The surface this antibody covers on its target, an EthD family reductase, takes in a helical stretch, a neighbouring strand and the loop between them, along with an arginine from another loop. Leucines and alanines make up much of the helical part, while the loops are more polar.

The target sequence: MIRITGTYVWREGARFDHETYEREHMALTRELLTPLGLTRLEAERFLHPKGPRAGEPVAATNAYFASLEQAQAALAQAGAQLAAHVAQYTDLQPQLRLSQLTSIA

The starting design, an antibody Fv: VH: QVQLVQSGAEVKKPGSSVKVSCKASGGIFRHFIIHWVRQAPGQGLEWMGEILIMYDYTDYNQRFKGRVTITADESTSTAYMELSSLRSEDTAVYYCARQDWYSFWRFLDIWGQGTLVTVSS VL: DIVMTQTPLSLSVTPGQPASISCRSSQSMENEGNFNSLHWYLQKPGQSPQLLIYESFMQYSGVPDRFSGSGSGTDFTLKISRVEAEDVGVYYCMQSLQSPWTFGQGTKLEIK

Co-folded model of the target and the binder:
């Protein structure tokens, strides 16, 4: 199983609209990636009771695929449209990571 | 549709300076990273530096030894590259090119038309 | 600086035949996210460079399907499955992993 993670790391003076991200961006992500082999989609909201400090993650998207080929094809086909939507909820850029998962339990 | 339109060709003498402009249309200029790349006649491409408009952050290729200054004016959606202490080997076509800050990866997808700078005595 | 080495430096191709261009980097192009910061450009005669392939294998918008990229680490390949007259120009690989960004020397493609 392959996971694509996009993590938003806080910077002083940044803006992050969690409501638009979780509602609109996740809906767009599901719409665009489902026909491309998406098997699971998660949005993480990192908990910061006193507000985030620079260098701390504030949100992340986790998108799951059965194979590396499917994950790469999804990025190639939908990545530009997903990237264009980011400005609607933040002035941060996501840090992308590919990983291979092994199920233990 | 994002377009980059550069200032016209220039002829300069050794020891002088040149300032090339790069006007953006379309898109949101403050979301751009504007790069400068030059190409000497019959030769390859050489990266000179970049400016991240949103934060006014610059990074330069050290082989130019501080001769390059890259600036931007958000009110006119225009980036500038100034090269000082010109030498004959600075004769080249100078390109501006855009990287989208929000793109997931670092590549140059929109290029200006190029500006020929000729340095001769 | 990361050195990018292309082979061949020129090639002549009969229309309709495949072409392949190699790019080797002096160090791995793989970033911490497990992507390769390696891109391919075409500069047609008298024109600005244009992006063809980014991140080793992803086709830029509007680029014909006959263009494909592959490779990882230090070895990368651009392939044209069937060369057309409009493909004439100089092909460059470029790395954006670290400053300064650097280009290969270019590969000139001509029609035979």
């Amino acid at each position: 199983m392959i996971r694509i993670t996009g993590t938003y790391v806080w910077r002083e003076g940044a803006r992050f609209d969690h409501e638009t991200y979780e509602r609109e961006h996740m809906a767009l992500t599901r719409e665009l990636l489902t026909p491309l082999g998406l098997t699971r989609l998660e949005a993480e909201r990192f908990l910061h009771p006193k507000g985030p400090r620079a260098g701390e993650p504030v949100a992340a998207t986790n998108a799951y695929f059965a194979s590396l080929e499917q994950a790469q094809a999804a990025l190639a086909q939908a990545g530009a449209q997903l990237a264009a939507h980011v400005a609607q909820y933040t002035d941060l850029q996501p840090q992308l990571r590919l990983s291979q998962l092994t199920s233990i339990a | 549709q994002v377009q980059l339109v550069q200032s016209g060709a220039e002829v300069k003498k050794p020891g002088s300076s040149v300032k090339v402009s790069c006007k953006a249309s379309g898109g949101i200029f403050r979301h751009f990273i504007i790069h400068w790349v030059r190409q000497a006649p019959g030769q390859g491409l050489e990266w000179m530096g970049e400016i991240l408009i949103m934060y006014d952050y610059t990074d330069y290729n050290q082989r130019f030894k501080g001769r390059v200054t890259i600036t931007a004016d958000e009110s006119t959606s225009t980036a500038y590259m100034e090269l000082s202490s010109l030498r004959s080997e600075d004769t080249a076509v100078y390109y501006c090119a855009r990287q989208d800050w929000y793109s997931f990866w670092r590549f140059l997808d929109i290029w200006g038309q190029g500006t020929l700078v000729t340095v001769s005595s | 600086d990361i050195v990018m080495t292309q082979t061949p430096l020129s090639l002549s191709v009969t229309p309709g035949q495949p072409a392949s261009i190699s790019c080797r980097s002096s160090q791995s192009m793989e970033n911490e996210g497990n992507f390769n910061s390696l891109h391919w450009y075409l500069q047609k005669p008298g024109q600005s460079p244009q992006l063809l392939i980014y991140e080793s294998f992803m086709q830029y918008s509007g680029v014909p399907d006959r263009f494909s990229g592959s490779g990882s680490g230090t070895d990368f390949t651009l392939k044209i499955s069937r060369v057309e007259a409009e493909d004439v120009g100089v092909y460059y690989c470029m790395q954006s992993l670290q400053s300064p960004w650097t280009f290969g020397q270019g590969t000139k493609l001509e029609i035979k």

Everything said here about structures and binding comes from computational prediction, and none of it from measurement. Numbering runs sequentially along each chain and follows no antibody scheme. Binder residues are marked heavy-chain or light-chain, and unmarked residues belong to the target. Each round mutates the baseline, meaning the best design so far, and is compared with it.

## Round 1: heavy-chain W101E

Heavy-chain W101, in CDR-H3, rests against the target's Q93, hydrogen-bonds to it through its own backbone, and also bonds to the backbone of D91. Does glutamate here leave binding unchanged?

No, predicted binding drops sharply, and the baseline stays. The variant cannot be placed reliably on the target. A flexible, charged side chain is probably a poor substitute for a broad ring, especially beside the acidic D91.

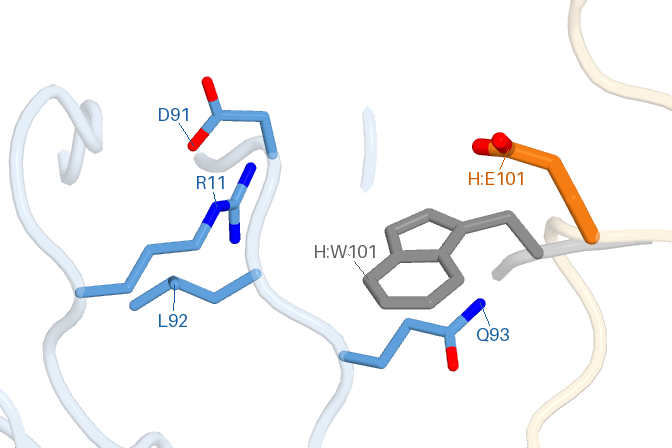
Heavy-chain W101E near target R11, D91, L92 and Q93, with the old side chain gray, the new one orange and target residues blue. The close-ups each come from a single predicted structure, whose polar contacts are dashed; the text goes by what most predictions agree on, which may be fewer bonds.

## Round 2: heavy-chain M54R, light-chain N34M

Heavy-chain M54, in CDR-H2, only grazes D91, while light-chain N34, in CDR-L1, hydrogen-bonds to the backbone of L98. Are arginine and methionine a gain, a loss or a wash?

They are a large predicted loss, and neither is kept. No dependable bound structure emerges, so contacts cannot tell us which mutation is responsible.

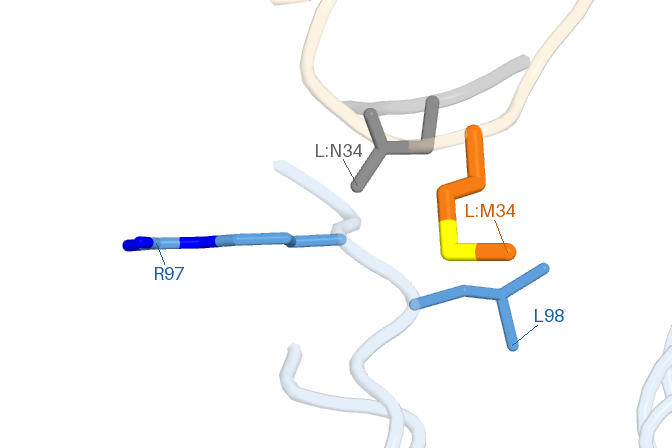
Light-chain N34M beside target R97 and L98.

## Round 3: heavy-chain Y55I and W105L

Heavy-chain Y55 lies against R11 and hydrogen-bonds to it, and heavy-chain W105 covers L75 and L96. What does trading both rings for branched side chains do to affinity?

It lowers predicted affinity greatly, so both rings stay. The model finds no convincing fit. The smaller side chains may leave surface uncovered, though their effects cannot be separated.

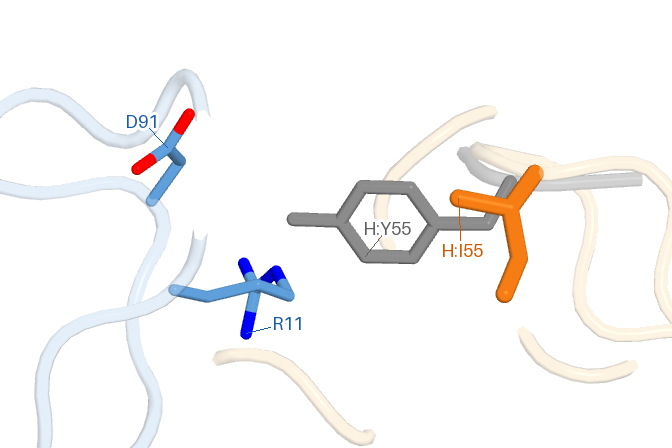
Heavy-chain Y55I near target R11 and D91, with the variant laid onto the baseline's pose.

## Round 4: light-chain G33Q

Light-chain G33 meets the target strand in a backbone-to-backbone hydrogen bond with L98. Is a glutamine variant likely to gain or lose affinity?

It is likely to lose a great deal, by this prediction, and glycine stays. The binding arrangement becomes uncertain. Glycine allows close approaches and unusual backbone angles, either of which this pairing may need.

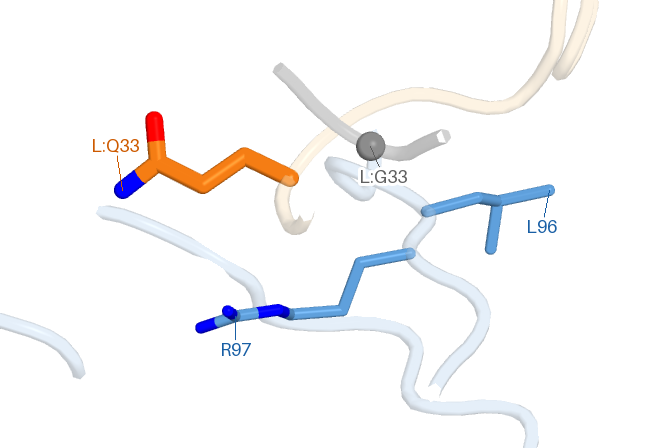
Light-chain G33Q beside target L96 and R97.

## Round 5: heavy-chain W101Y

Heavy-chain W101 leans on Q93 and has hydrogen bonds with it and the D91 backbone. Does tyrosine leave binding intact?

Yes, and predicted binding improves, making this the new baseline. Tyrosine keeps the same contacts, so they do not explain the gain. Perhaps the smaller ring sits more comfortably against the loop while still offering a flat face and a hydrogen-bond donor.

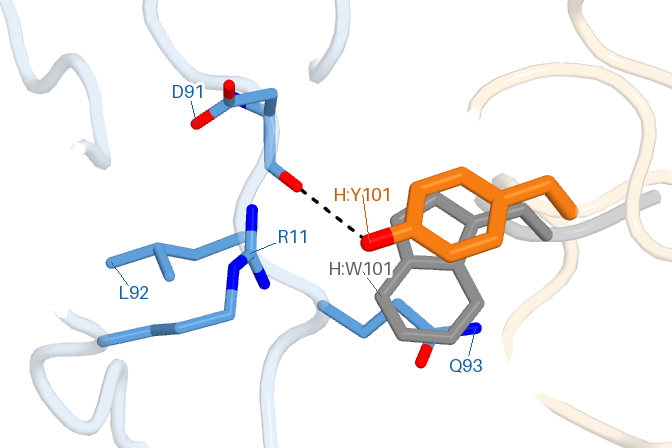
Heavy-chain W101Y among target R11, D91, L92 and Q93.

## Round 6: heavy-chain Y57E, light-chain M29L

Neither heavy-chain Y57, in CDR-H2, nor light-chain M29, in CDR-L1, touches the target consistently. Do glutamate and leucine leave binding unchanged?

No, predicted binding goes up, and both join the baseline. Heavy-chain E57 forms a salt bridge with R11, while light-chain L29 still makes no lasting contact. Nearby, heavy-chain M54 settles against D91 and heavy-chain Y55 loses its hydrogen bond to R11. The bridge need not be the cause: the local rearrangement or the light-chain mutation could also account for the gain.

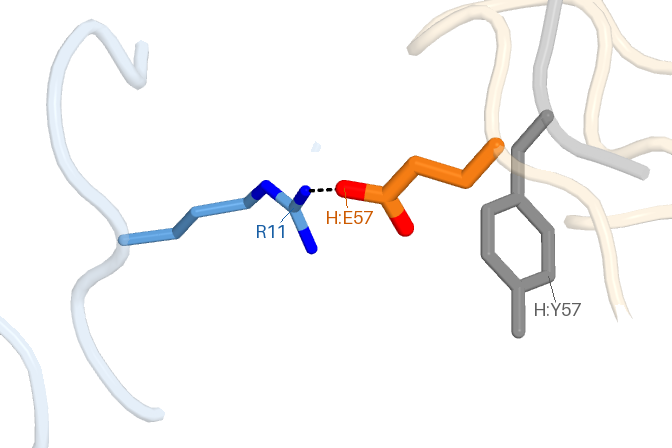
Heavy-chain Y57E beside target R11.

## Round 7: light-chain N34G and F57W

Light-chain N34 bonds to the L98 backbone, and light-chain F57, in CDR-L2, sits against Q72 on the helical stretch. Are glycine and tryptophan a gain, a loss or a wash?

They are a predicted gain, and both carry forward. The glycine only brushes L98, but the tryptophan reaches A76 as well as Q72. Wider coverage of the helix may outweigh the lost hydrogen bond, or glycine may ease the loop's fit. Neither is tested alone.

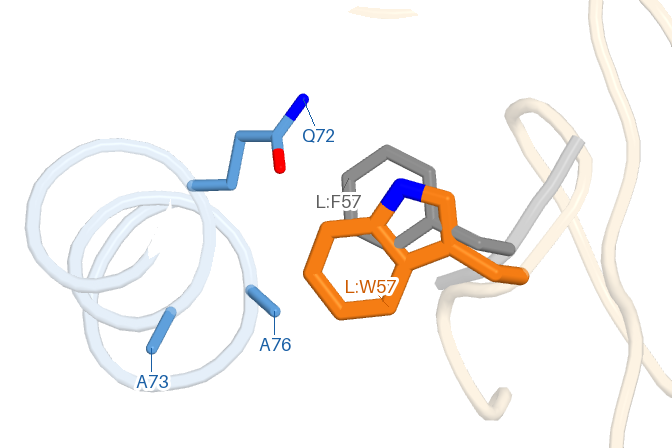
Light-chain F57W with target Q72, A73 and A76.

## Round 8: heavy-chain F104V, light-chain G33L

Heavy-chain F104 nestles among G79, L82, A83, P94 and L96, and light-chain G33 pairs with the L98 backbone. What do valine and leucine do to affinity?

They lower predicted affinity steeply and are dropped. No trustworthy complex is found. Valine probably underfills the hydrophobic site, but round 4 suggests that losing the glycine could be enough by itself.

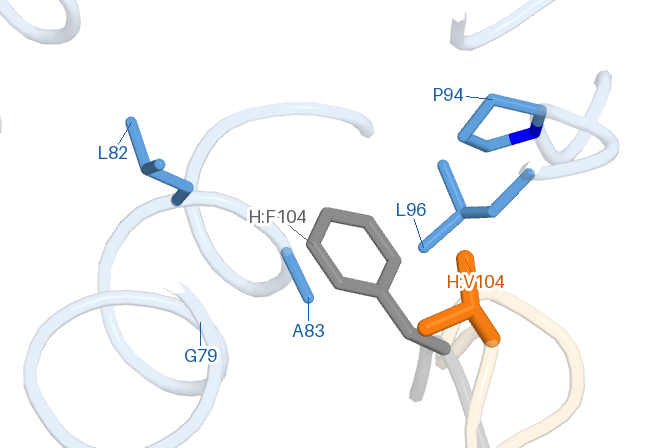
Heavy-chain F104V among target G79, L82, A83, P94 and L96, with the variant laid onto the baseline's pose.

## Round 9: heavy-chain Y55H, light-chain M58E

In this baseline, heavy-chain Y55 rests on R11 and bonds to the D91 backbone, while light-chain M58 touches A76. With histidine and glutamate, is the variant likely to gain or lose affinity?

It is predicted to lose affinity, so the baseline holds. Histidine touches and hydrogen-bonds to R11 but lacks the D91 bond. Glutamate still meets A76, although light-chain W57 no longer does, and heavy-chain F104 picks up L75. The missing bond or a charge beside nonpolar A76 could each be costly.

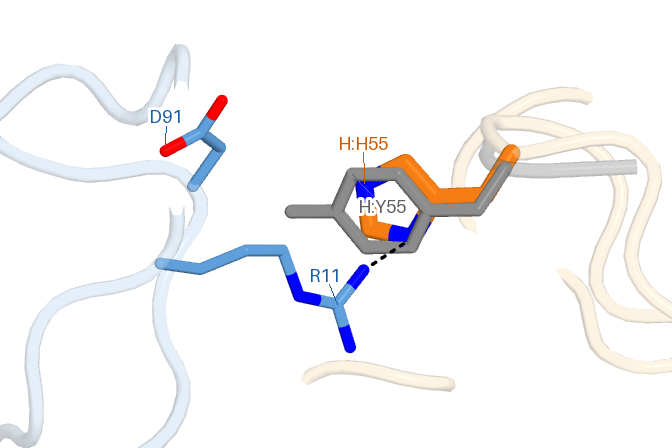
Heavy-chain Y55H near target R11 and D91.

## Round 10: heavy-chain E57D

Heavy-chain E57 makes the salt bridge with R11. Does aspartate, with the same charge on a shorter side chain, leave binding intact?

Yes, predicted binding is essentially untouched, and the baseline keeps glutamate. Aspartate has no stable contact with the target, which suggests that the bridge itself contributes little.

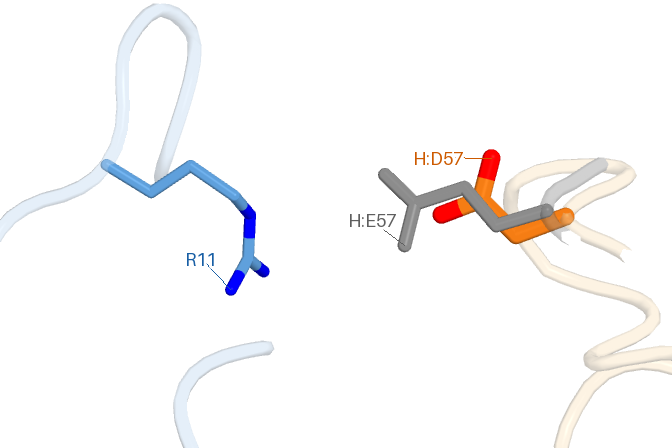
Heavy-chain E57D beside target R11.

## Round 11: heavy-chain Y101P

Heavy-chain Y101 bonds to the D91 backbone and holds Q93 through packing and a hydrogen bond from its own backbone. Does proline leave binding unchanged?

No, predicted binding falls a long way, and tyrosine stays. Proline hardly reaches Q93, and both hydrogen bonds vanish. Neighbouring heavy-chain Y102 gains A84 but loses V86, T90 and D91. Proline has a constrained backbone and no amide hydrogen, so it probably distorts the loop as well as removing the aromatic ring.

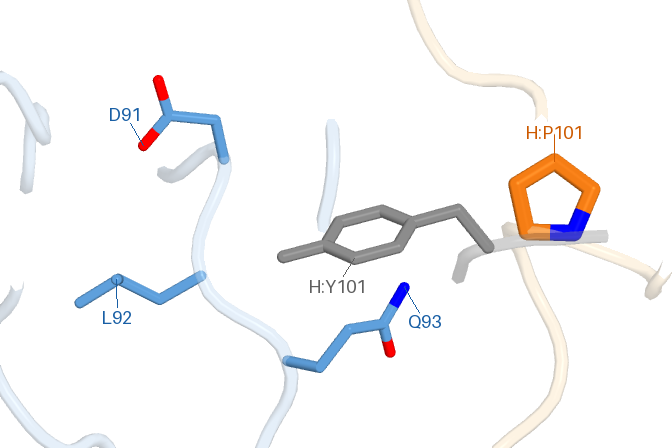
Heavy-chain Y101P with target D91, L92 and Q93.

## Round 12: heavy-chain Y55N, light-chain M58L

Heavy-chain Y55 contacts R11 and the D91 backbone, and light-chain M58 lies against A76. Are asparagine and leucine a gain, a loss or a wash?

They are a predicted loss, and neither is kept. Asparagine makes no consistent contact, and the heavy-chain E57 salt bridge disappears. Leucine keeps A76, but light-chain W57 loses it. As in round 9, the cost could lie at either site.

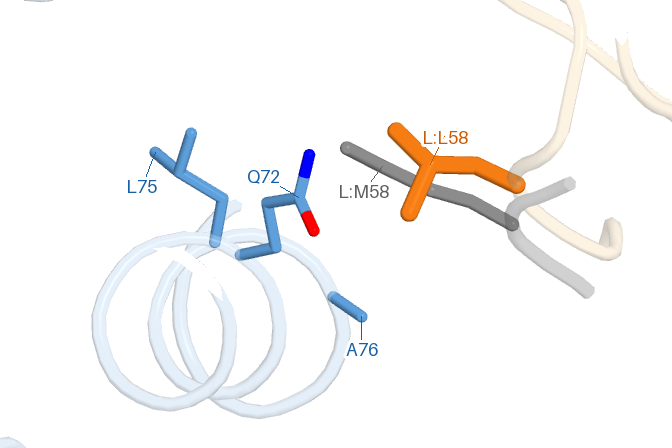
Light-chain M58L near target Q72, L75 and A76.

## Round 13: heavy-chain Y102N

Heavy-chain Y102 lies across V86, A87 and D91 and hydrogen-bonds to the T90 backbone. What does asparagine do to affinity?

It lowers predicted affinity, leaving the baseline in place. Asparagine retains V86 and A87 but loses T90 and D91. Heavy-chain Y101 also loses its D91 bond, while heavy-chain H31 comes to touch A87. Tyrosine's length seems to be what spans helix and loop.

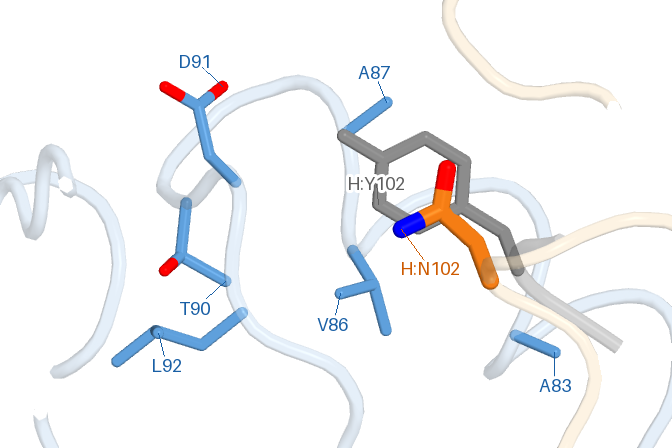
Heavy-chain Y102N with target V86, A87, T90 and D91.

## Round 14: heavy-chain Y101T and F104Y

Heavy-chain Y101 engages D91 and Q93, and heavy-chain F104 occupies the site lined by G79, L82, A83, P94 and L96. With threonine and tyrosine, is the variant likely to gain or lose affinity?

A large loss is predicted, and both mutations are discarded. The model cannot settle on a bound arrangement. Threonine lacks the ring that meets Q93, and the new tyrosine may push a hydroxyl into nonpolar surroundings. Either or both could be to blame.

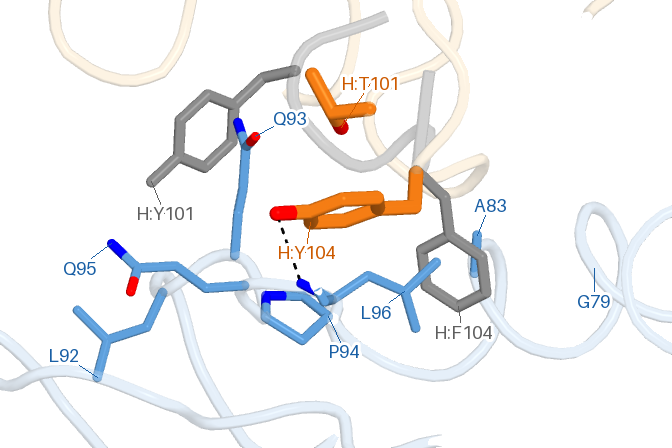
Heavy-chain F104Y and Y101T near target G79, A83, Q93, P94 and L96.

## Round 15: heavy-chain Y101S

Heavy-chain Y101 uses its side chain against D91 and Q93, and its backbone to bond to Q93. Does serine leave binding intact?

No, it impairs predicted binding and is not kept. Only the backbone hydrogen bond to Q93 survives. Serine brings neither glutamate's charge nor proline's rigidity, which may be why its loss is milder than theirs.

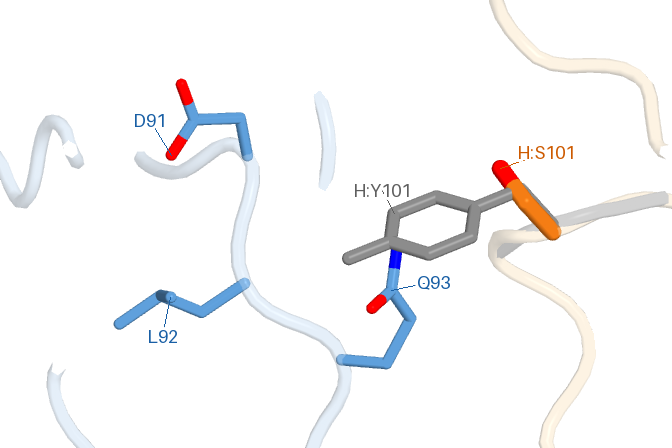
Heavy-chain Y101S beside target D91, L92 and Q93.

## Round 16: heavy-chain Y101D and Y102D

Between them, heavy-chain Y101 and Y102 contact V86, A87, T90, D91 and Q93. Does a pair of aspartates leave binding unchanged?

No, predicted binding drops severely, and the baseline stands. No reliable placement is found. Removing both rings while adding negative charge near D91 is a plausible cause.

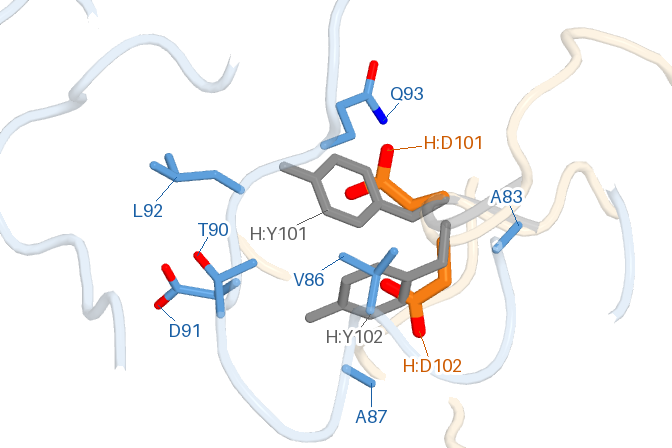
Heavy-chain Y102D and Y101D near target V86, A87, T90, D91 and Q93, with the variant laid onto the baseline's pose.

## What the predictions favor

The best design in the series is the baseline from round 7, with a confidently modelled interface and far better predicted binding than the start. It carries heavy-chain Y57E and W101Y, and light-chain M29L, N34G and F57W.

Its sequence: VH: QVQLVQSGAEVKKPGSSVKVSCKASGGIFRHFIIHWVRQAPGQGLEWMGEILIMYDETDYNQRFKGRVTITADESTSTAYMELSSLRSEDTAVYYCARQDYYSFWRFLDIWGQGTLVTVSS VL: DIVMTQTPLSLSVTPGQPASISCRSSQSLENEGGFNSLHWYLQKPGQSPQLLIYESWMQYSGVPDRFSGSGSGTDFTLKISRVEAEDVGVYYCMQSLQSPWTFGQGTKLEIK

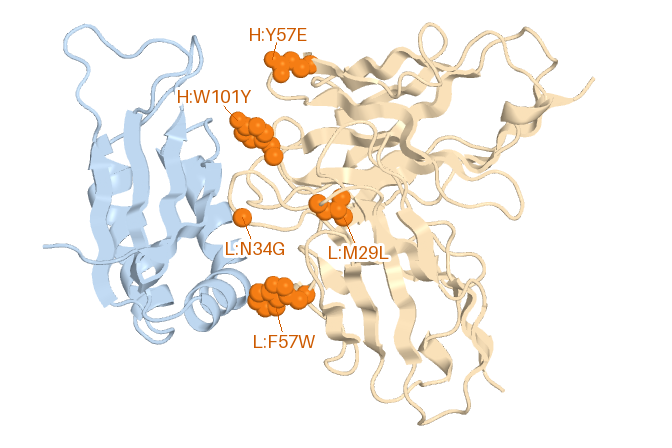
The whole final complex, with the target pale blue, the binder pale orange and the side chains that differ from the start as orange spheres.

The predictions favor an aromatic CDR-H3. Tyrosine does best among the residues tried at heavy-chain 101 and 102, where it combines packing with hydrogen bonds to the target loop's backbone. Heavy-chain F104 and W105 cover the hydrophobic ground between helix and strand, though each is mutated only alongside another position.

Along the strand, the predictions favor glycine at light-chain 33, pairing with the L98 backbone, while light-chain E32 and F35 add untested contacts. At the helix, the preferred combination has large nonpolar side chains, light-chain W57 and M58, together with light-chain G34 near the strand. Beside R11 and D91, it keeps heavy-chain Y55. Evidence for that combination comes from paired mutations. Heavy-chain 57 accepts either acidic residue, with or without a salt bridge.

The changes to avoid are acids, proline or small polar residues in place of the CDR-H3 tyrosines, and a bulky side chain at light-chain 33. More tentatively, the predictions also argue against shrinking the other interface rings or adding polar groups against the target's hydrophobic patch.